Designing a nanobody against a bacterial HicB family protein

The target is a bacterial HicB family protein, possibly one domain of it. The site combines strands and loops with a neighbouring helix.

Target sequence: MKGLTYLAILEPSGEKSYSLRFPDMPGCYSDGKDLEDALKNAKDALELHYYGIVKDGEEVPESTGTVSQEEAEGCLVCPVTIYPDVVMEKYNNKKIKTNCTLPAWLKEIAENNHINYSQVLESAIKQKLGLNQ

The binder is a 119-residue nanobody, numbered sequentially along its chain, and it starts as: QVQLQESGGGLVQAGGSLRLSCAASGTTLSSYYTGWYRQAPGKQREWVAGITSFGNLYYADFVKGRFTISRDNAKNTVFLQMNSLKPEDTAVYYCNRRYYSGGGYGSPWGKGTQVTVSS

Computed backbone of the complex, before any changes:
């Protein structure tokens, strides 16, 4: 699975808050109330921006892997990696059939509780891989 | 469903001004990034300006000093004030927010608003 990495610039914008941008992705901006929120929002922003570029049939900007000293002054520079195939599946909502088996006792309980196997499987895989949606 | 509607375009002479509006329904614009984009015939859509949820303002180099983005939270509307317009600014202008709702197809691009700058 091939990843794309872009550098995010996180600029302090309040006591704990940050504004964030991607120099190599014009128009990809967000902010966060603290560092953890900003890092999460940076990944979400990059994924959605990439998805939009691809869905519109536009050229994806190349990552330079660098940030000028002037741009980085007073900021955190954080690499953010996305996986194009995963991003496209995530936002296209395409469903692909997958066969699996469960112990009989577990299957009975799940059916009695009206568990949607596809939703649970998808959610569990996303959580295990850190693909929060 | 989130809906963004562009308005305020028109025909103007070079050096003139226009103010574009982006009115939202189904979302609160102050909670999200909002961007203005433009597309001339035969060209790719390009980013023009943006305002973050925190109110930080960003501009593409080709419009810096001429365009101003702003937001009126009470009207749930983002504006693009365009001054010193040039023929090169002729395009259909769109507003969009970054986040898609519903996990797949986000909000589609709207119809946009035509800006035509004559020499």
């Amino acid at each position: 699975m091939k990843g794309l990495t872009y550098l995010a610039i996180l600029e302090p914008s309040g006591e704990k808050s940050y504004s964030l941008r991607f120099p190599d992705m014009p128009g990809c901006y967000s902010d966060g109330k603290d560092l953890e929120d900003a890092l999460k929002n940076a990944k979400d922003a990059l994924e959605l921006h990439y998805y939009g570029i691809v869905k519109d049939g536009e050229e994806v900007p190349e990552s330079t892997g660098t940030v000028s000293q002037e741009e980085a002054e007073g900021c955190l520079v954080c690499p953010v990696t996305i996986y194009p195939d995963v991003v496209m599946e995530k936002y296209n909502n395409k469903k692909i059939k997958t066969n699996c088996t469960l112990p009989a006792w577990l299957k009975e309980i799940a059916e009695n509780n009206h568990i949607n196997y596809s939703q649970v499987l998808e959610s569990a895989i996303k959580q295990k891989l850190g693909l929060n949606q | 469903q989130v809906q963004l509607q562009e308005s305020g375009g028109g025909l103007v002479q070079a050096g003139g001004s226009l103010r574009l509006s982006c009115a939202a329904s189904g979302t609160t614009l102050s909670s999200y990034y909002t961007g203005w984009y433009r597309q001339a015939p035969g060209k790719q859509r390009e980013w023009v300006a943006g305002i973050t949820s925190f109110g930080n303002l960003y501009y593409a180099d080709f419009v810096k000093g001429r365009f101003t983005i702003s937001r009126d939270n009470a009207k749930n509307t983002v504006f693009l004030q365009m001054n010193s317009l040039k023929p090169e600014d002729t395009a259909v202008y769109y507003c969009n927010r970054r986040y898609y709702s519903g996990g797949g197809y986000g909000s589609p691009w709207g119809k946009g608003t035509q800006v035509t700058v004559s020499s």

All structures and binding effects here are computed, not measured. Initially, the binder's CDR1, CDR2 and framework Trp47 meet the target around Tyr29 and Asp31, while CDR3 reaches helical Leu48. Each variant is compared with the parent sequence, the best design so far.

Is binding enhanced by the Y100H variant? No, it is predicted to be essentially unaltered. In CDR3, Tyr100 only grazes the target's Leu48, and histidine does likewise, so there seems little to gain or lose.

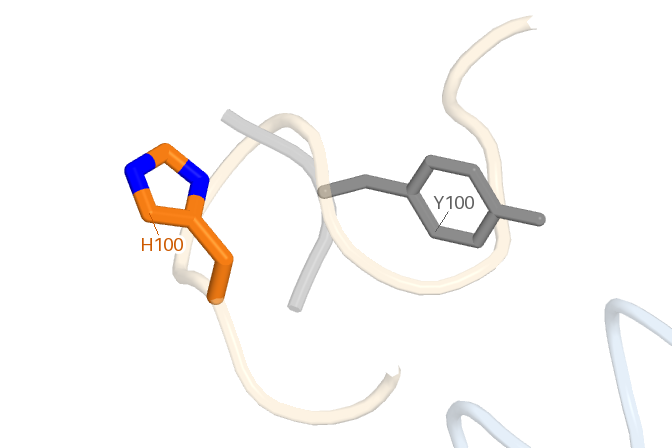
Y100H, with the old binder overlaid on the new pose and no target residue near enough to draw (in close-ups, old side chains are gray, new ones orange and target residues blue). In every panel, a dashed line is a polar contact in that particular model; the description keeps to bonds found in a majority of the models.

What's the verdict on G102R? Unfavourable, with weaker predicted binding. CDR3's Gly102 has no consistent target contact, and the arginine variant cannot be placed reliably. The loop may need glycine's flexibility, but the contacts offer no explanation.

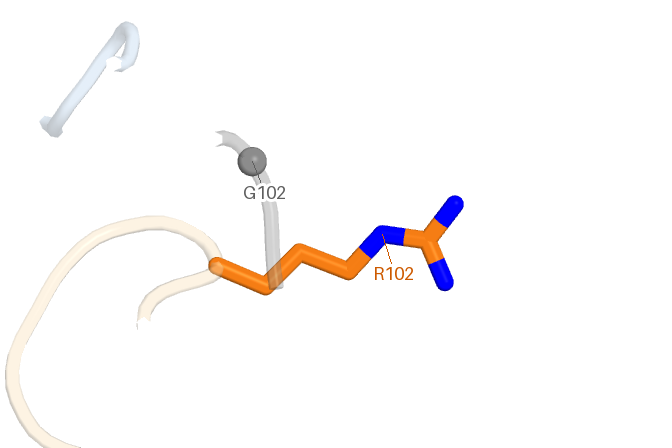
G102R, with no target residue near enough to draw.

Does the Y33N variant hold onto the target as well as before? Yes, and even better in the model, so it becomes the parent sequence. CDR1's Tyr33 packs against the target's Tyr29 and hydrogen-bonds to the Gly27 backbone; asparagine keeps only the packing. However, binder Thr34 gains a backbone hydrogen bond to Tyr29, Thr52 packs against that residue, and Tyr58 bonds to the target's Leu20 backbone. The smaller side chain may let the surfaces settle closer.

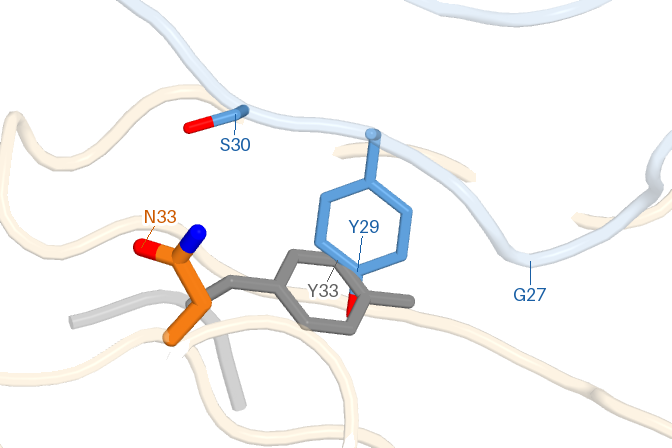
Y33N beside target Gly27, Tyr29 and Ser30.

Can I order I51V without worrying about losing binding? Yes, binding is expected to hold steady. Either side chain at this CDR2 position merely brushes the target's Tyr29. Binder Tyr99 picks up packing against target Gly52, without evident benefit.

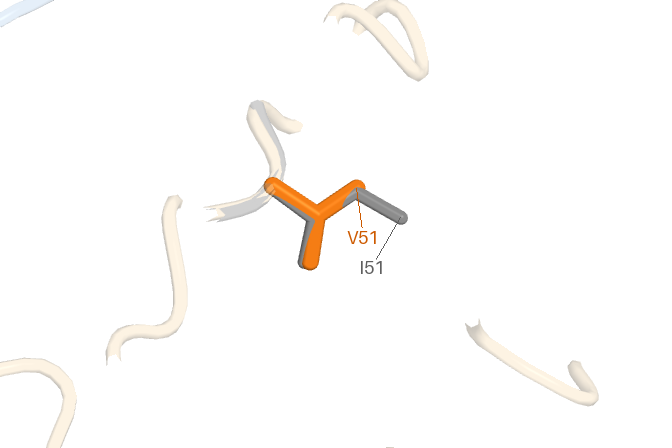
I51V, with no target residue near enough to draw.

Does Y105F represent an improvement? No, modelled binding is neither better nor worse. CDR3's Tyr105 lies against the target's Tyr51, Tyr91, Lys94 and Ile96, hydrogen-bonding to the Tyr91 backbone. Phenylalanine loses that bond and packs against Leu48, Tyr51 and Tyr91, suggesting that the ring matters more than the hydroxyl.

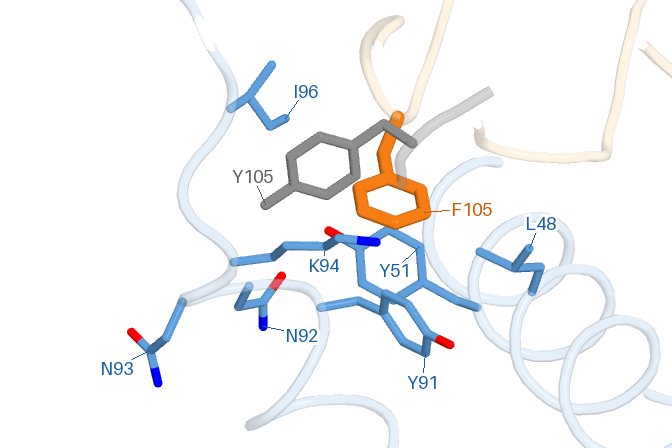
Y105F with nearby target residues, including Leu48, Tyr51 and Tyr91.

Would S107N bind more weakly than the parent sequence, or more strongly? Probably neither, as the predictions are roughly equal. Neither serine nor asparagine at this CDR3 position makes lasting contact with the target.

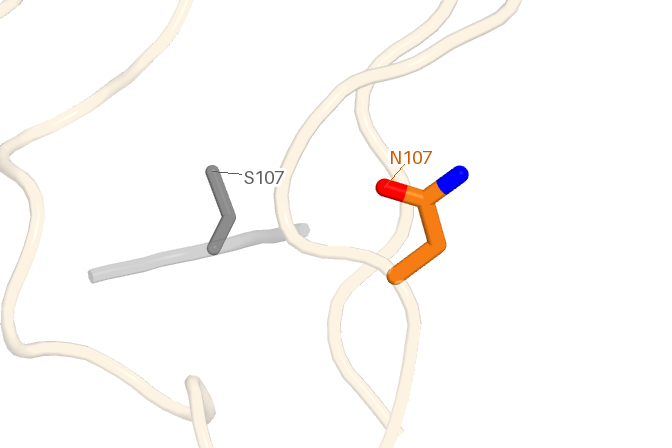
S107N, with the old binder overlaid on the new pose and no target residue near enough to draw.

Is binding enhanced by Y100F? No, the computed binding is much the same. With or without its hydroxyl, the binder's ring hardly reaches the target's Leu48.

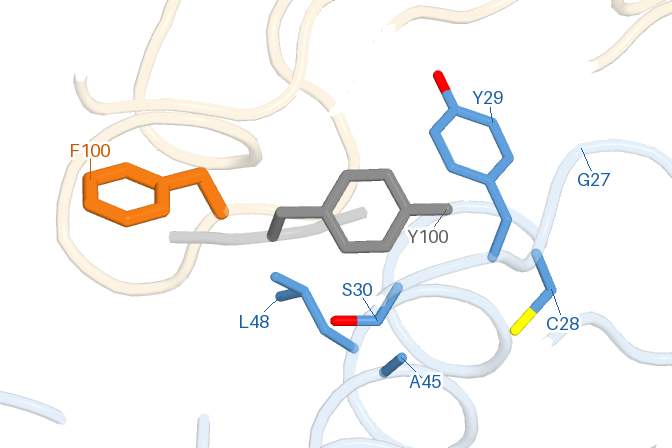
Y100F with nearby target residues, including Tyr29, Ser30 and Leu48.

What's the verdict on N56S? Favourable: predicted binding improves, and the substitution joins Y33N in the parent sequence. CDR2's Asn56 packs against the target's Ser19 and hydrogen-bonds to Asp31, whereas serine only skims Ser13 and Ser19. Binder Ser53 now bonds to Asp31, while Thr52 loses its packing against Tyr29. A shorter side chain may ease the loop's fit, though the contacts alone do not explain the gain.

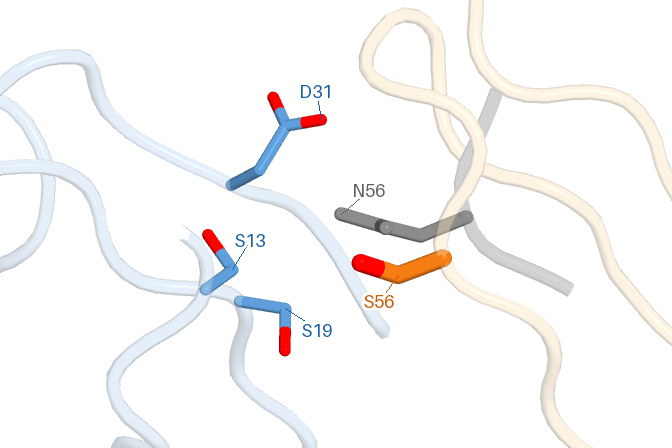
N56S beside target Ser13, Ser19 and Asp31.

Does the Y58F variant hold on as well as before? Yes, just as well in the prediction. CDR2's Tyr58 hydrogen-bonds to the target's Ser19 and Leu20 backbone and packs against Arg21 and Tyr29. Phenylalanine gives up those bonds but packs against all four residues. Neighbouring hydrogen bonds also shift, yet the ring appears sufficient.

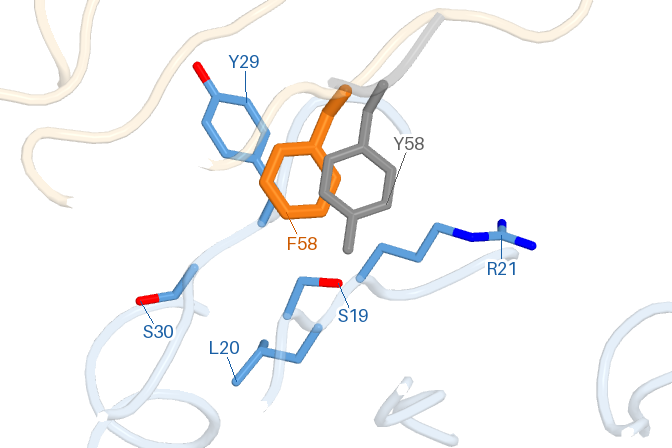
Y58F with target Ser19, Leu20, Arg21, Tyr29 and Ser30.

Can I order Y58R without worrying about losing binding? No, binding is predicted to drop. Arginine keeps the bond to target Ser19 and adds a salt bridge to Glu11, but loses the Leu20 bond and brings positive charge close to Arg21. Binder Gly35, Ser53 and Phe54 also lose hydrogen bonds to the target. Repulsion and the missing ring may outweigh the salt bridge.

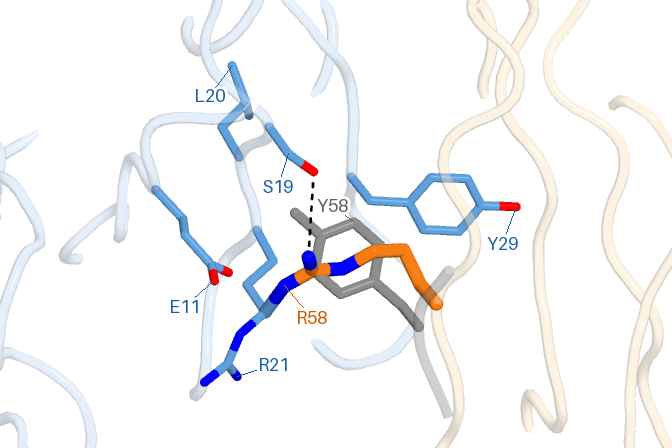
Y58R with nearby target residues, including Glu11, Ser19 and Arg21.

Does Y58E represent an improvement? No, the model shows a large regression. Glutamate still packs against the target's Arg21 and Tyr29, but loses both of tyrosine's hydrogen bonds and forms no salt bridge with Arg21. Binder Gly35 also loses its backbone bond to Tyr29. With both charges faring poorly and phenylalanine tolerated, this patch seems to prefer an uncharged aromatic.

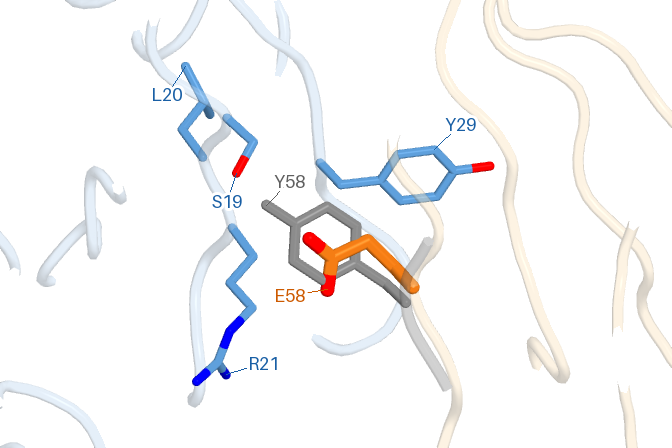
Y58E with target Ser19, Leu20, Arg21 and Tyr29.

Would Y105R bind more weakly, or more strongly? More weakly, the prediction says. In the current parent sequence, Tyr105 rests on the target helix at Tyr51 and Gly52. Arginine trades this packing for a hydrogen bond to Tyr51, probably a poor substitute for a ring on a largely nonpolar surface.

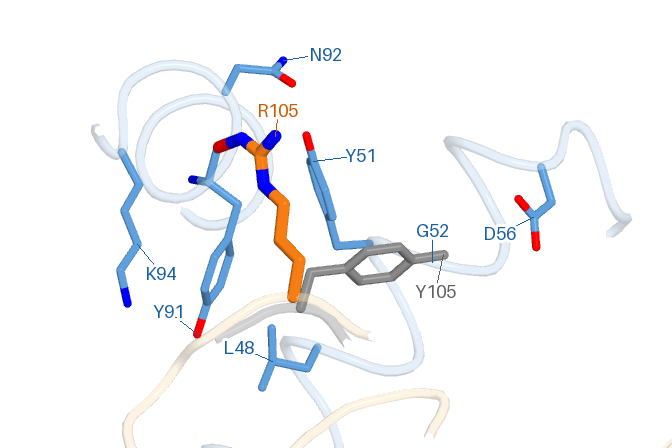
Y105R with nearby target residues, including Leu48, Tyr51 and Gly52.

Is binding enhanced by F54Y? No, it is predicted to be diminished. CDR2's Phe54 packs against the target's Ser17, Asp31, Gly32 and Lys33, with a backbone hydrogen bond to Asp31. Tyrosine retains only the Asp31 and Gly32 packing, and binder Gly35, Ser53 and Tyr58 lose hydrogen bonds too. The added hydroxyl may push the loop out of place.

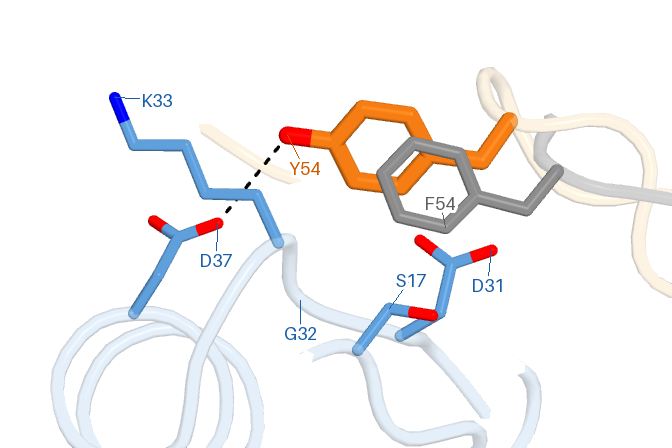
F54Y with nearby target residues, including Ser17, Asp31, Gly32 and Lys33.

What's the verdict on G50H? Unfavourable, with much weaker modelled binding. CDR2's Gly50 scarcely meets the target's Tyr29, while histidine packs against it. Binder Asn33 loses its own packing there, and Thr34 and Gly35 lose their backbone bonds to Tyr29. Despite new contacts elsewhere, the ring seems to wedge these strands apart.

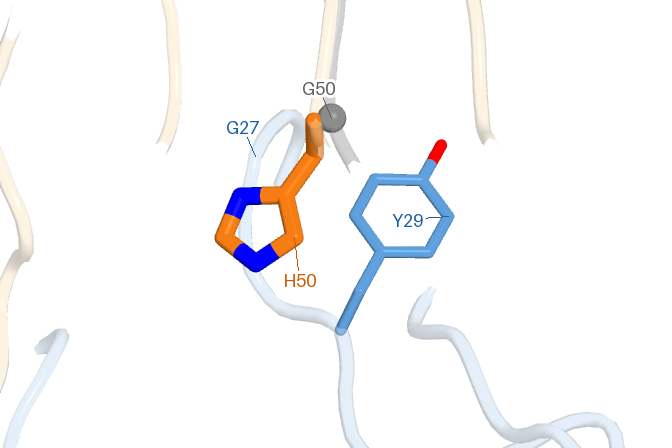
G50H beside target Gly27 and Tyr29.

Does the Y100S variant hold on as well as before? Yes, and it is predicted to do better, so it is carried forward. Serine, like tyrosine, only grazes the target's Leu48, but binder Tyr105 now packs against that residue. Binder Ser53 loses its bond to target Asp31, and Arg98 its salt bridge to Glu58. Since histidine and phenylalanine make no difference here, removing the bulk of a ring may be what helps CDR3 settle.

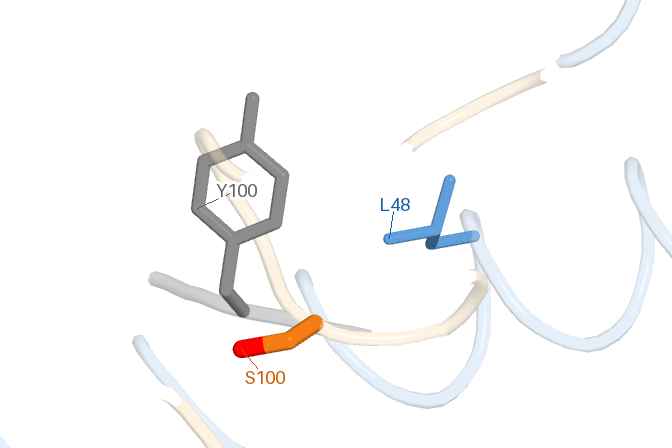
Y100S beside target Leu48.

The best design overall is Y33N/N56S/Y100S, with a confidently modelled interface and far better predicted binding than the start.

Final sequence: QVQLQESGGGLVQAGGSLRLSCAASGTTLSSYNTGWYRQAPGKQREWVAGITSFGSLYYADFVKGRFTISRDNAKNTVFLQMNSLKPEDTAVYYCNRRYSSGGGYGSPWGKGTQVTVSS

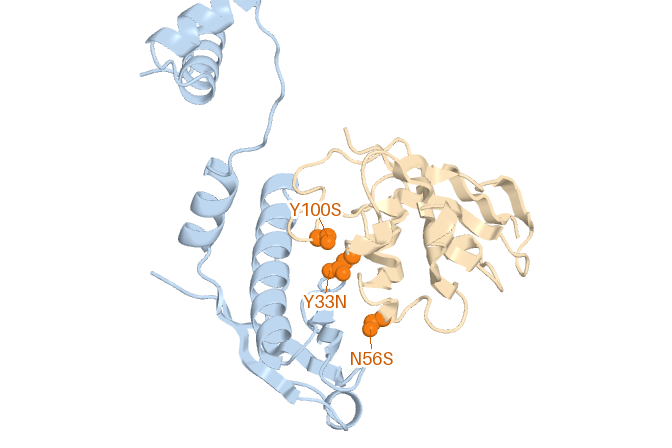
The final complex, with the target pale blue, the binder pale orange and the side chains changed from the start as orange spheres.

What does this target want from a binder? The predictions favour a close fit around its Tyr29, where the binder's Asn33 and Thr34 form hydrogen bonds, Trp47 packs and Gly50 leaves room. Binder Thr52 and Phe54 engage target Asp31, while an uncharged aromatic at binder position 58 covers Arg21 and Tyr29. On the target helix, an aromatic at binder position 105 suits Leu48 and Tyr51, and binder Arg98 and Tyr99 supply a salt bridge and a hydrogen bond to Asp56.

The predictions also favour smaller polar residues at binder positions 33, 56 and 100, apparently because they help neighbours fit. They argue against bulk at 50, a hydroxyl on Phe54, either charge at 58, and arginine at 102 or 105.